# Mutating a minibinder against a DUF1203 domain-containing protein

Target, a DUF1203 domain-containing protein from Eurotiomycetidae: MSLLLTLNRSPLKFIPLPAALDVSKPGTIVETAKDQSSYPCRRCLKDSSPGDEIYLISYNPFLGESPYTGPDPIFVHQRDCMFKLEDEKDVVPDQQRRRKLSVRAYNAEHMMINNGVVDGVDLEAKAGEMFADLDVKYIHVHYAGAGCFAVKIERK

Starting binder: MREVDVKAYLRKTSEGESYISFIFTLDGKLYLLPVKVKGNKESYEKVLKEFVEELERKFNVKVFLKVKKF

Modelled complex:
């Protein structure tokens, strides 16, 4: 009945990484960012500045198992950083807007039921089209080049 | 008057529930609205018509509707 109430809400929710990331586990690499484009942080979803201290960690973004699930390498700032959602936040973060993205849609059994590669400026539209299928429960966004996990999106 | 292109996807969930997903952009914002239906021709046509009429009336827009399956 209240169709109009839902018209004022963004349909997409960008999901931040958990607050507690294990950066002390074996295999973690510590780096200093050498440029702005090679070290995109997955916690705050911003590119790094030269000189930023960075962890490279193995992180599993999945909460269940299927032939599609597994960990991915991610960069995160050593400093406390966070992803902030603004009032106009159906807007793709600039980090992702400037890149080609692999967009992967998963169902409740963690099976990939849709996918595509888009320019980052088209991420919102692509994710919306995928979420038109109610069997899609979440989307993982990867940078198309190296293929690493960038962000999770859920229907809001 | 503003114009809005609306896509309407006629779909069933894996559990057999019939629905229409309406997707459109209005004033630069994306909207996605799933609506349950009975899954027969008359019920889906009724919902499509009611949605278009409500959107046009409440927001003073002209709707261009495109119906898609899957």
């Amino acid at each position: 009945m209240s169709l109009l109430l839902t018209l004022n809400r963004s349909p997409l929710k960008f999901i931040p990484l958990p607050a507690a990331l294990d950066v002390s586990k074996p295999g973690t690499i510590v780096e200093t960012a050498k440029d702005q484009s090679s070290y995109p942080c997955r916690r705050c979803l911003k590119d790094s500045s030269p000189g930023d201290e960075i962890y490279l960690i193995s992180y599993n973004p999945f909460l269940g198992e299927s032939p599609y699930t597994g960990p991915d390498p991610i960069f995160v700032h050593q400093r406390d950083c966070m992803f902030k959602l603004e009032d106009e936040k159906d807007v793709v973060p600039d980090q992702q807007r400037r890149r080609k993205l692999s967009v992967r849609a998963y169902n409740a059994e963690h099976m990939m039921i849709n996918n595509g590669v888009v320019d980052g400026v088209d991420l919102e539209a692509k994710a919306g089209e995928m979420f038109a299928d109610l069997d899609v429960k979440y989307i993982h966004v990867h940078y198309a080049g190296a293929g690493c996990f960038a962000v999770k999106i859920e229907r809001k | 008057m503003r114009e809005v292109d609306v896509k309407a996807y006629l779909r069933k969930t894996s559990e057999g529930e019939s629905y229409i997903s309406f997707i459109f952009t209005l004033d630069g914002k994306l909207y996605l609205l799933p609506v349950k239906v009975k899954g027969n021709k008359e019920s889906y046509e009724k919902v499509l018509k009611e949605f278009v009429e409500e959107l046009e009336r409440k927001f003073n827009v002209k709707v261009f509707l495109k119906v898609k399956k899957f």

All structures and binding effects here are computed, not measured.

## Mutant 1

The binder mutations are tyrosine 19 to arginine, tyrosine 31 to phenylalanine and leucine 32 to methionine. Predicted outcome: a large loss of affinity.

In the starting design, Tyr19 on strand 2 hydrogen-bonds to the backbone of target Leu134. On strand 3, Tyr31 touches target Leu7, and Leu32 sits against target Pro11, Phe131 and Ala132. The mutant cannot be placed reliably, so the cause is unresolved. The starting design remains the incumbent, the best so far.

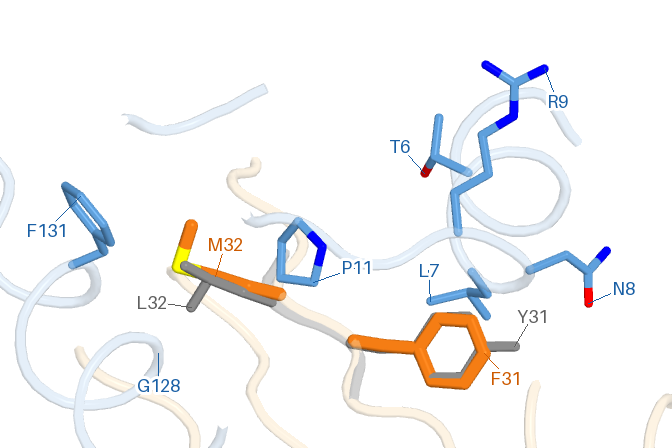
Leucine 32 to methionine and tyrosine 31 to phenylalanine near target Leu7, Pro11 and Phe131, with old side chains gray, new ones orange and target residues blue. The close-ups each come from a single predicted structure, whose polar contacts are dashed; the discussion ignores those that don't recur across predictions.

## Mutant 2

According to the structural model, changing leucine 32 to alanine, leucine 33 to isoleucine and phenylalanine 51 to valine sharply decreases binding.

The incumbent's Leu33 lies against target Leu3, Thr6 and Leu7, and Phe51, on the binder's helix, also meets target Leu3. No dependable complex emerges, but shrinking positions 32 and 51 plausibly leaves hydrophobic surfaces uncovered.

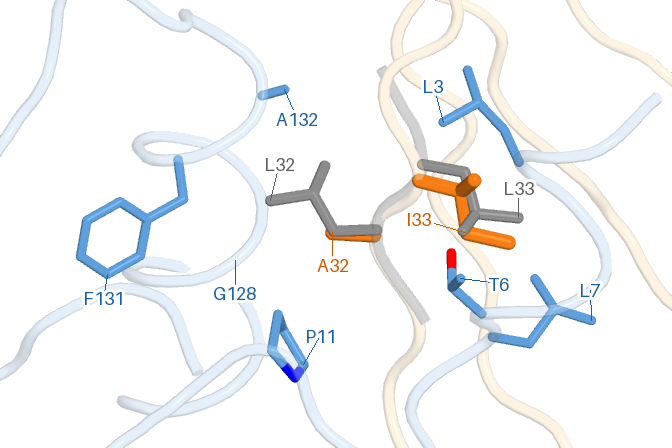
Leucine 33 to isoleucine and leucine 32 to alanine near target Leu3, Leu7 and Phe131.

## Mutant 3

Changes: tyrosine 9 to arginine, lysine 29 to alanine and leucine 32 to aspartate. Predicted verdict: strongly destabilizing for binding.

Tyr9, on strand 1, touches target Ala132 and hydrogen-bonds to target Glu129 in the incumbent, while Lys29 has no lasting partner. The mutant's position is uncertain. Asp32 is a likely liability, since burying a charge against nonpolar groups costs it its surrounding water.

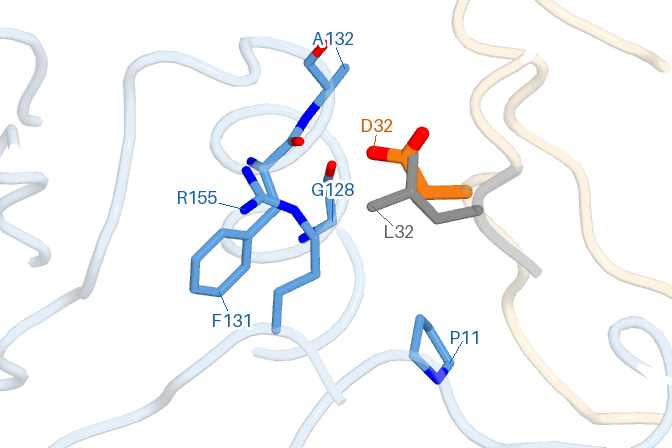
Leucine 32 to aspartate, laid onto the earlier pose, near target Pro11, Phe131 and Ala132.

## Mutant 4

Given isoleucine 23 to valine, threonine 25 to phenylalanine and lysine 58 to glutamate, the mutant is expected to surpass the incumbent in binding.

On strand 2, Phe25 reaches target helix residues Glu124 and Ala125, which threonine did not engage. Its broad ring may supply the gain by covering that surface. Val23 only grazes target Gly128 and Glu129, where isoleucine made firmer contact, and Glu58 gives up lysine's contact with target Leu4. Binder Leu30 gains target Leu12, while binder Lys7 and Tyr9 lose their polar links to target Glu129. All three mutations carry forward.

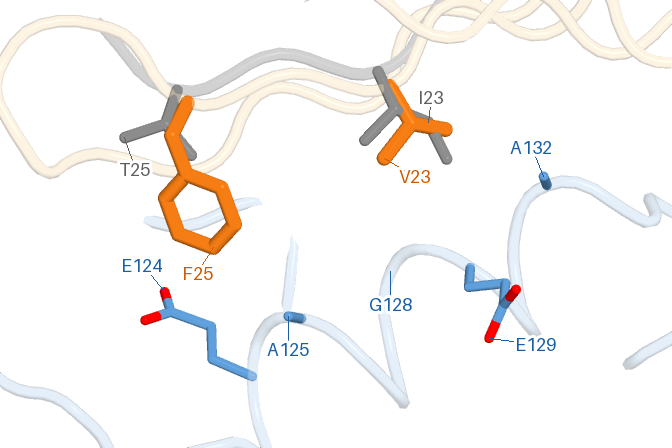
Isoleucine 23 to valine and threonine 25 to phenylalanine near target Glu124, Ala125 and Gly128.

## Mutant 5

In simulations of the complex, the mutant with threonine 13 to leucine, phenylalanine 25 to asparagine and lysine 29 to glutamate is predicted to bind less favorably than the incumbent.

Small, polar Asn25 leaves target Glu124 and Ala125, Leu13 loses threonine's contact with target Leu134, and binder Ser14 stops hydrogen-bonding to target Asp135. New polar links, including one from Glu29 to target Ser10, apparently do not compensate.

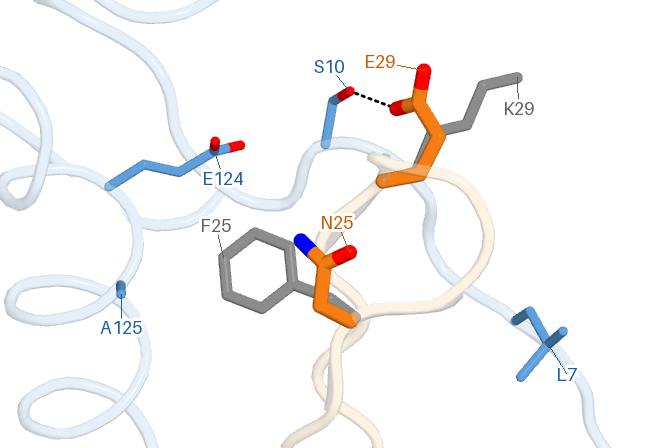
Phenylalanine 25 to asparagine and lysine 29 to glutamate near target Ser10, Glu124 and Ala125.

## Mutant 6

Swapped into the incumbent, tyrosine 9 to methionine, threonine 13 to alanine and glutamate 58 to aspartate severely impair predicted binding.

Met9 keeps target Ala132 but loses the ring's contact with target Glu129. Ala13 does not reach target Leu134, while Asp58 picks up target Leu4. Thinner coverage by strand 1 may contribute, but these modest changes do not explain so large a drop.

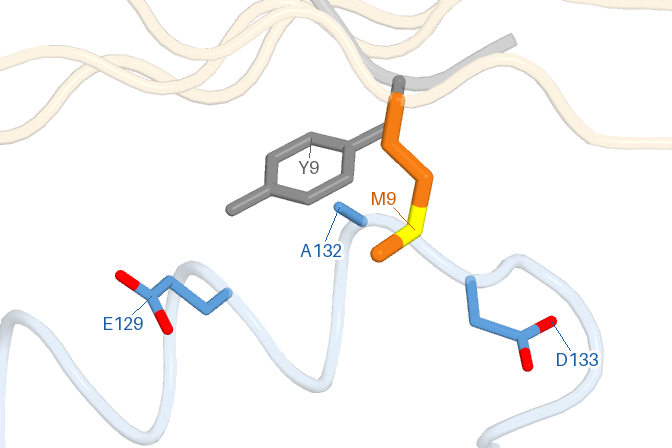
Tyrosine 9 to methionine near target Glu129, Ala132 and Asp133.

## Mutant 7

The mutations are serine 21 to lysine, phenylalanine 25 to methionine and leucine 32 to methionine. Predicted outcome: a loss of affinity.

Ser21, on strand 2, hydrogen-bonds to the backbone of target Ala132; Lys21 touches that residue without the bond. Met25 loses the ring's contacts. The binder shifts, moving Met32 away from target Pro11 and Phe131 to target Glu129, and bringing binder Glu15 near the like charge of target Glu109. Lysine may be too long for the serine's place.

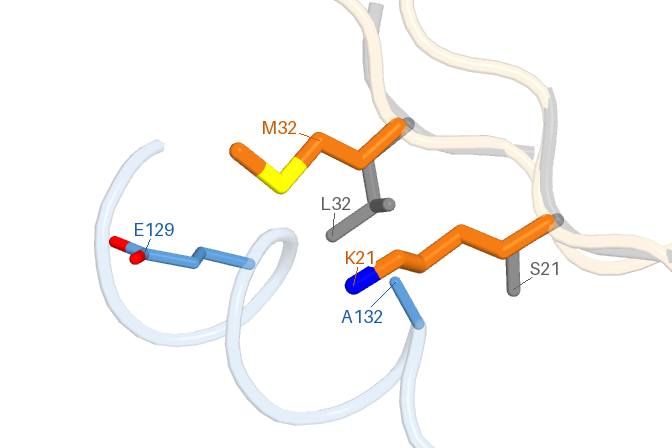
Leucine 32 to methionine and serine 21 to lysine, with the old binder laid onto the new pose, near target Glu129 and Ala132.

## Mutant 8

According to the structural model, changing serine 21 to aspartate, phenylalanine 24 to tyrosine and glutamate 50 to phenylalanine greatly decreases binding.

Neither Phe24 nor Glu50 holds the target steadily in the incumbent, and the mutant has no trustworthy placement. Asp21 is a reasonable suspect, because a carboxylate cannot donate a hydrogen bond to a backbone carbonyl as serine can.

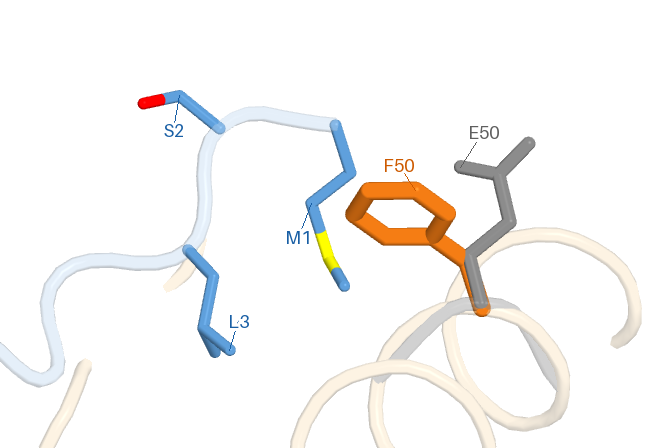
Glutamate 50 to phenylalanine, laid onto the earlier pose, near target Met1, Ser2 and Leu3.

## Mutant 9

Changes: serine 14 to lysine, leucine 32 to methionine and glutamate 50 to arginine. Predicted verdict: stabilizing for binding.

Lys14, in a loop, keeps the backbone hydrogen bond to target Asp135 and trades serine's side-chain bond for a salt bridge with target Glu109. Arg50 extends from the helix to touch target Leu3 and hydrogen-bond to the backbone of target Met1. Met32 retains target Pro11 and Phe131, loses target Ala132 and Arg155, and gains a backbone hydrogen bond with target Asn8.

Methionine 32 is therefore tolerable here, which points toward the accompanying mutations in mutants 1 and 7. All three changes enter the incumbent, with their individual shares unknown.

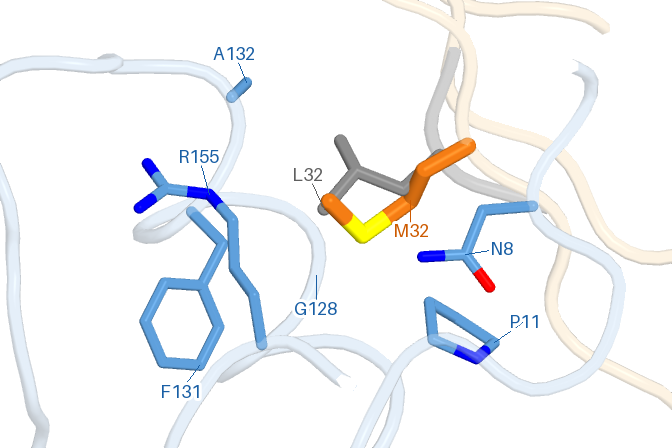
Leucine 32 to methionine near target Asn8, Pro11 and Phe131.

## Mutant 10

Given arginine 11 to tyrosine, tyrosine 31 to histidine and valine 35 to tyrosine, the mutant is expected to fall far short of the incumbent in binding.

Tyr11 still touches target Asp133 but cannot replace arginine's salt bridge. His31 loses target Arg9, although His31 and Tyr35 add hydrogen bonds to the backbone of target Leu7 and Leu3, respectively. Binder Tyr19 and Met32 lose their bonds to target Leu134 and Asn8. The established polar links seem worth more than their replacements.

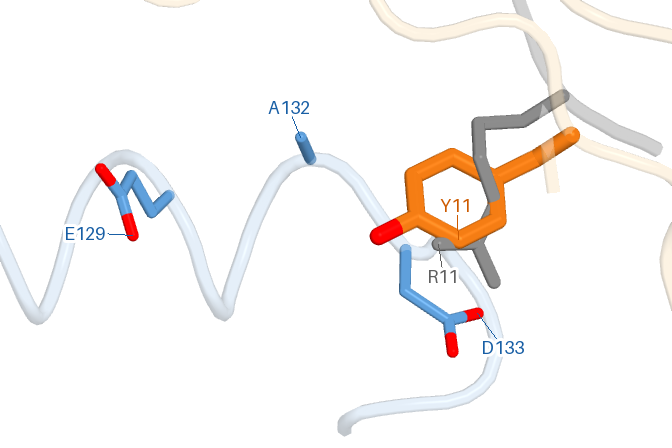
Arginine 11 to tyrosine near target Glu129, Ala132 and Asp133.

## Mutant 11

In simulations, the mutant with lysine 29 to valine, methionine 32 to leucine and proline 34 to valine is predicted to bind more favorably than the incumbent.

All three lie on strand 3. Val29 meets target Arg9 and Ser10, which lysine did not engage, while Leu32 and Val34 keep their predecessors' contacts. Binder Leu30 gains a backbone-to-backbone hydrogen bond with target Ser10, and binder Tyr31 hydrogen-bonds to target Arg9. Valine favors extended strands and proline disrupts them, so a more regular strand may pair better with the target. This mutant becomes the incumbent.

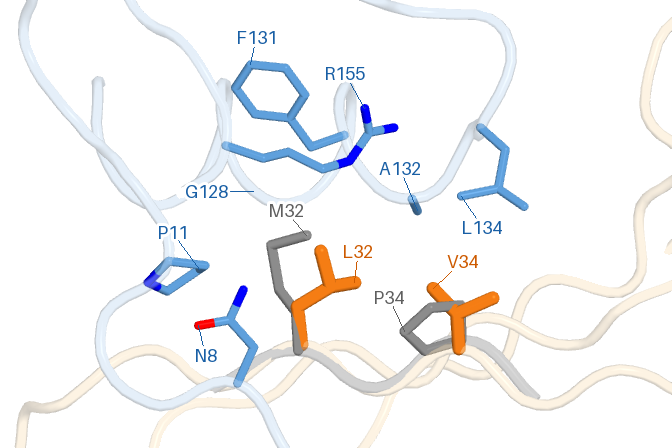
Methionine 32 to leucine and proline 34 to valine near target Pro11, Phe131 and Leu134.

## Mutant 12

Swapped into the incumbent, leucine 32 to proline, leucine 33 to methionine and valine 34 to isoleucine greatly weaken predicted binding.

Pro32 loses target Phe131 and the backbone bond to target Asn8, consistent with proline's lack of an amide hydrogen. Met33 loses target Thr6, while Ile34 still touches target Leu134. Binder Val29 and Leu30 also shed contacts, suggesting that the strand loosens.

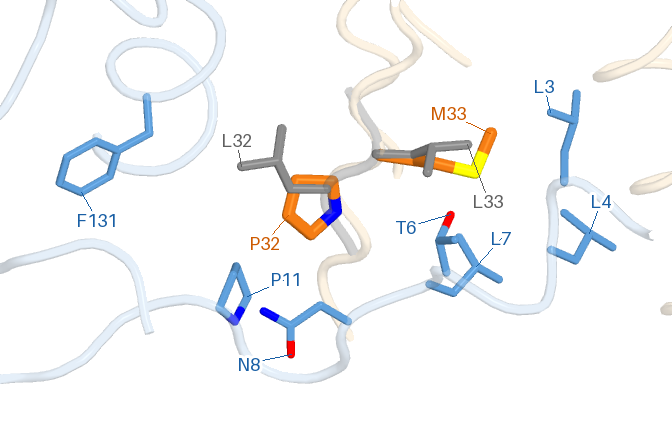
Leucine 32 to proline and leucine 33 to methionine near target Thr6, Asn8 and Phe131.

## Mutant 13

The mutations are serine 21 to aspartate, leucine 32 to glutamate and glutamate 54 to aspartate. Predicted outcome: a large loss of affinity.

The incumbent's Glu54, on the helix, hydrogen-bonds to target Ser2 and the backbone of target Leu3. Shorter aspartate may not reach, and the other mutations put charges beside nonpolar target Ala132 and Phe131. Without a reliable modelled complex, these remain conjectures.

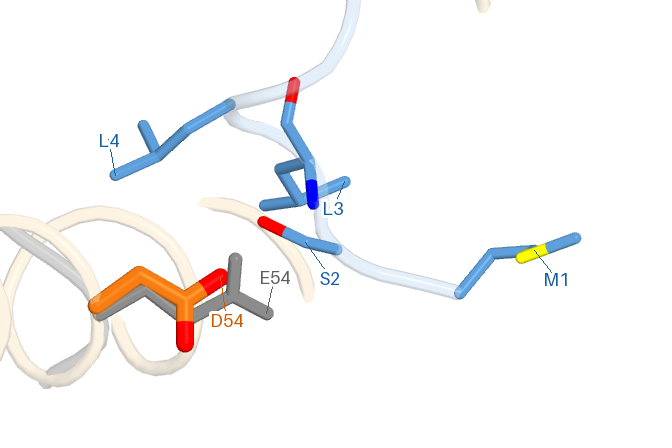
Glutamate 54 to aspartate, laid onto the earlier pose, near target Ser2, Leu3 and Leu4.

## Mutant 14

According to the structural model, changing tyrosine 9 to phenylalanine, leucine 33 to methionine and glutamate 54 to methionine decreases binding.

Phe9 keeps target Ala132 and adds target Glu129. However, Met33 leaves target Leu3 and Thr6, and Met54 touches target Leu3 without glutamate's hydrogen bonds. Binder Val35 and Arg50 also disengage, so the loss probably arises around the target's N-terminus.

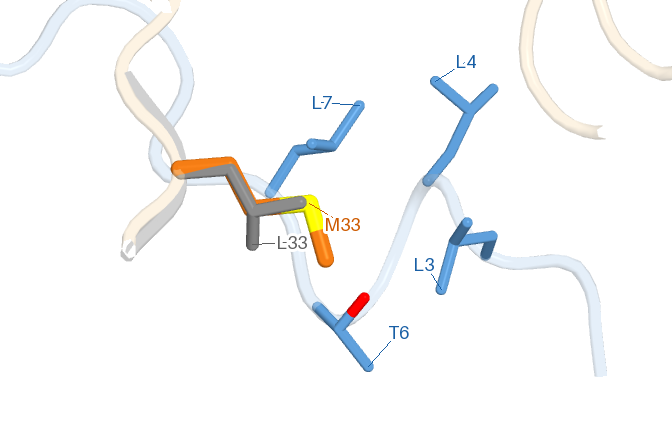
Leucine 33 to methionine near target Leu3, Thr6 and Leu7.

## Mutant 15

Changes: lysine 7 to threonine, tyrosine 31 to methionine and asparagine 40 to threonine. Predicted verdict: roughly neutral for binding.

Lys7 only brushes target Glu129, and neither threonine engages the target. Met31 preserves contact with target Leu7 and Arg9 without tyrosine's hydrogen bond, suggesting that this bond is dispensable. The incumbent stays.

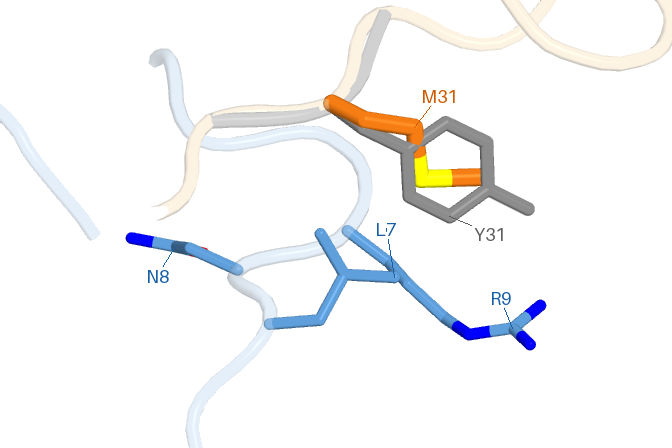
Tyrosine 31 to methionine near target Leu7, Asn8 and Arg9.

## Mutant 16

Given serine 21 to isoleucine, arginine 50 to methionine and phenylalanine 59 to histidine, the mutant is expected to bind far less well than the incumbent.

The mutations remove the side chains that hydrogen-bond to target Ala132 and Met1, and put a more polar ring where Phe59 meets target Leu7. Bulk at position 21 may again interfere, but the mutant's placement is too uncertain to tell.

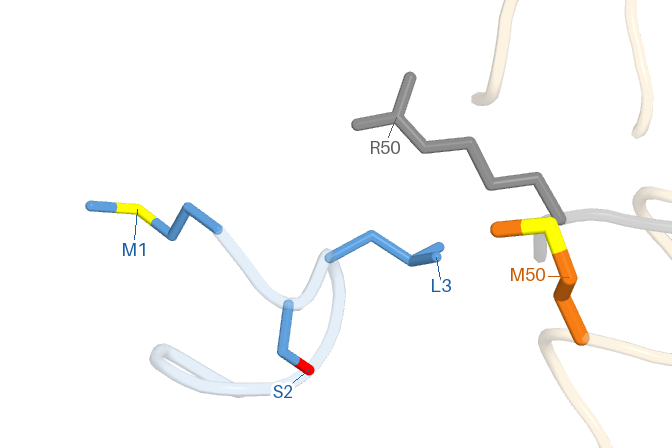
Arginine 50 to methionine near target Met1, Ser2 and Leu3.

## Mutant 17

In simulations, the mutant with lysine 14 to leucine, tyrosine 19 to methionine and valine 34 to alanine is predicted to bind much less favorably than the incumbent.

No credible complex is found. Leucine cannot form a salt bridge with target Glu109, methionine lacks the hydroxyl that bonds to target Leu134, and alanine offers that leucine less surface. Together these probably undermine the hold on the target's loops.

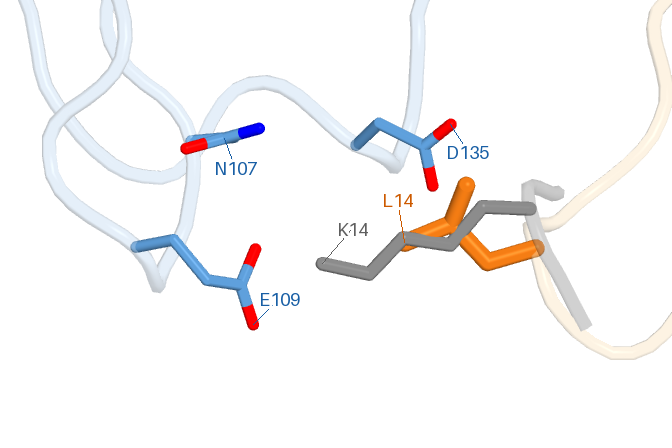
Lysine 14 to leucine, laid onto the earlier pose, near target Asn107, Glu109 and Asp135.

## Mutant 18

Swapped into the incumbent, valine 23 to alanine, tyrosine 31 to asparagine and arginine 50 to tyrosine impair predicted binding.

Ala23 gives up an already faint contact. Asn31 keeps target Arg9 but loses target Leu7, which methionine retained, suggesting a need for nonpolar bulk. Tyr50 only skims target Met1, without arginine's hydrogen bond, and binder Glu54 loses its bond to target Ser2.

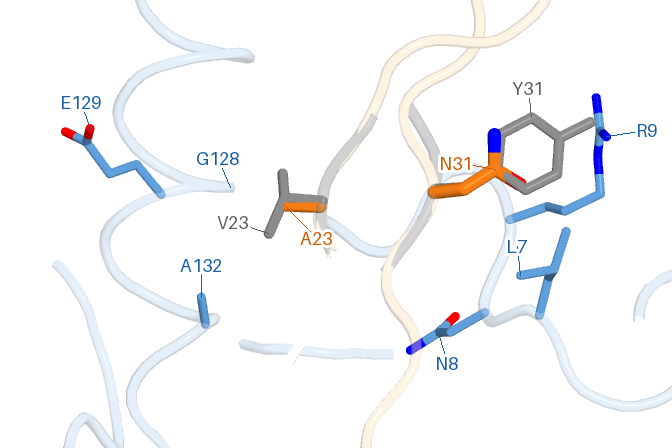
Tyrosine 31 to asparagine and valine 23 to alanine near target Leu7, Arg9 and Gly128.

## What this target wants from a binder

The best design is mutant 11, predicted to bind far better than the start through a confidently modelled interface. It carries the new residues Lys14, Val23, Phe25, Val29, Val34, Arg50 and Glu58, with Leu32 restored.

Final binder: MREVDVKAYLRKTKEGESYISFVFFLDGVLYLLVVKVKGNKESYEKVLKRFVEELEREFNVKVFLKVKKF

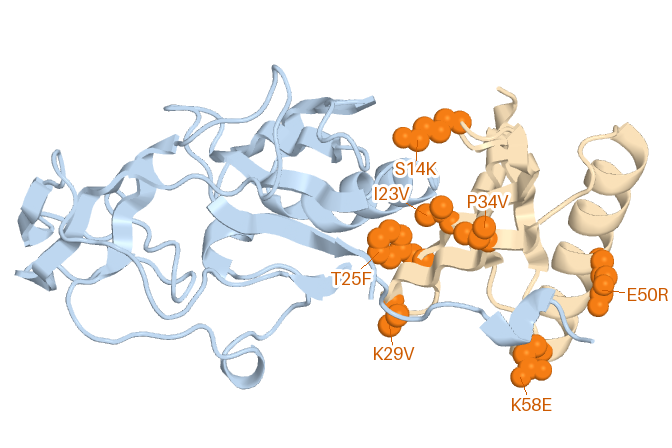
The final complex, with the target pale blue, the binder pale orange and side chains that differ from the start as orange spheres.

Because mutations came in groups, preferences at single positions are inferences. The predictions favor a regular, hydrophobic strand 3 whose backbone pairs with target Asn8 and Ser10. That means valine at binder positions 29 and 34, leucine at 30 and 33, and tyrosine or methionine at 31. Position 32 suits leucine or methionine against target Pro11 and Phe131.

Along target residues 124 to 135, the predictions favor an aromatic ring at binder position 25, small Ser21 bonding to the backbone of target Ala132, and Thr13 and Tyr19 against target Leu134. Positive binder residues Arg11 and Lys14 complement target Asp133 and Glu109. On the binder's helix, long polar Arg50 and Glu54 hydrogen-bond to the target's N-terminus, while Phe51, Leu55 and Phe59 cover target Leu4 and Leu7.

The predictions argue against charge, proline or alanine at binder position 32, bulky or charged replacements for Ser21, and giving up Phe25 or Leu33. They also discourage trading established salt bridges and hydrogen bonds to the target's backbone for nonpolar contact alone.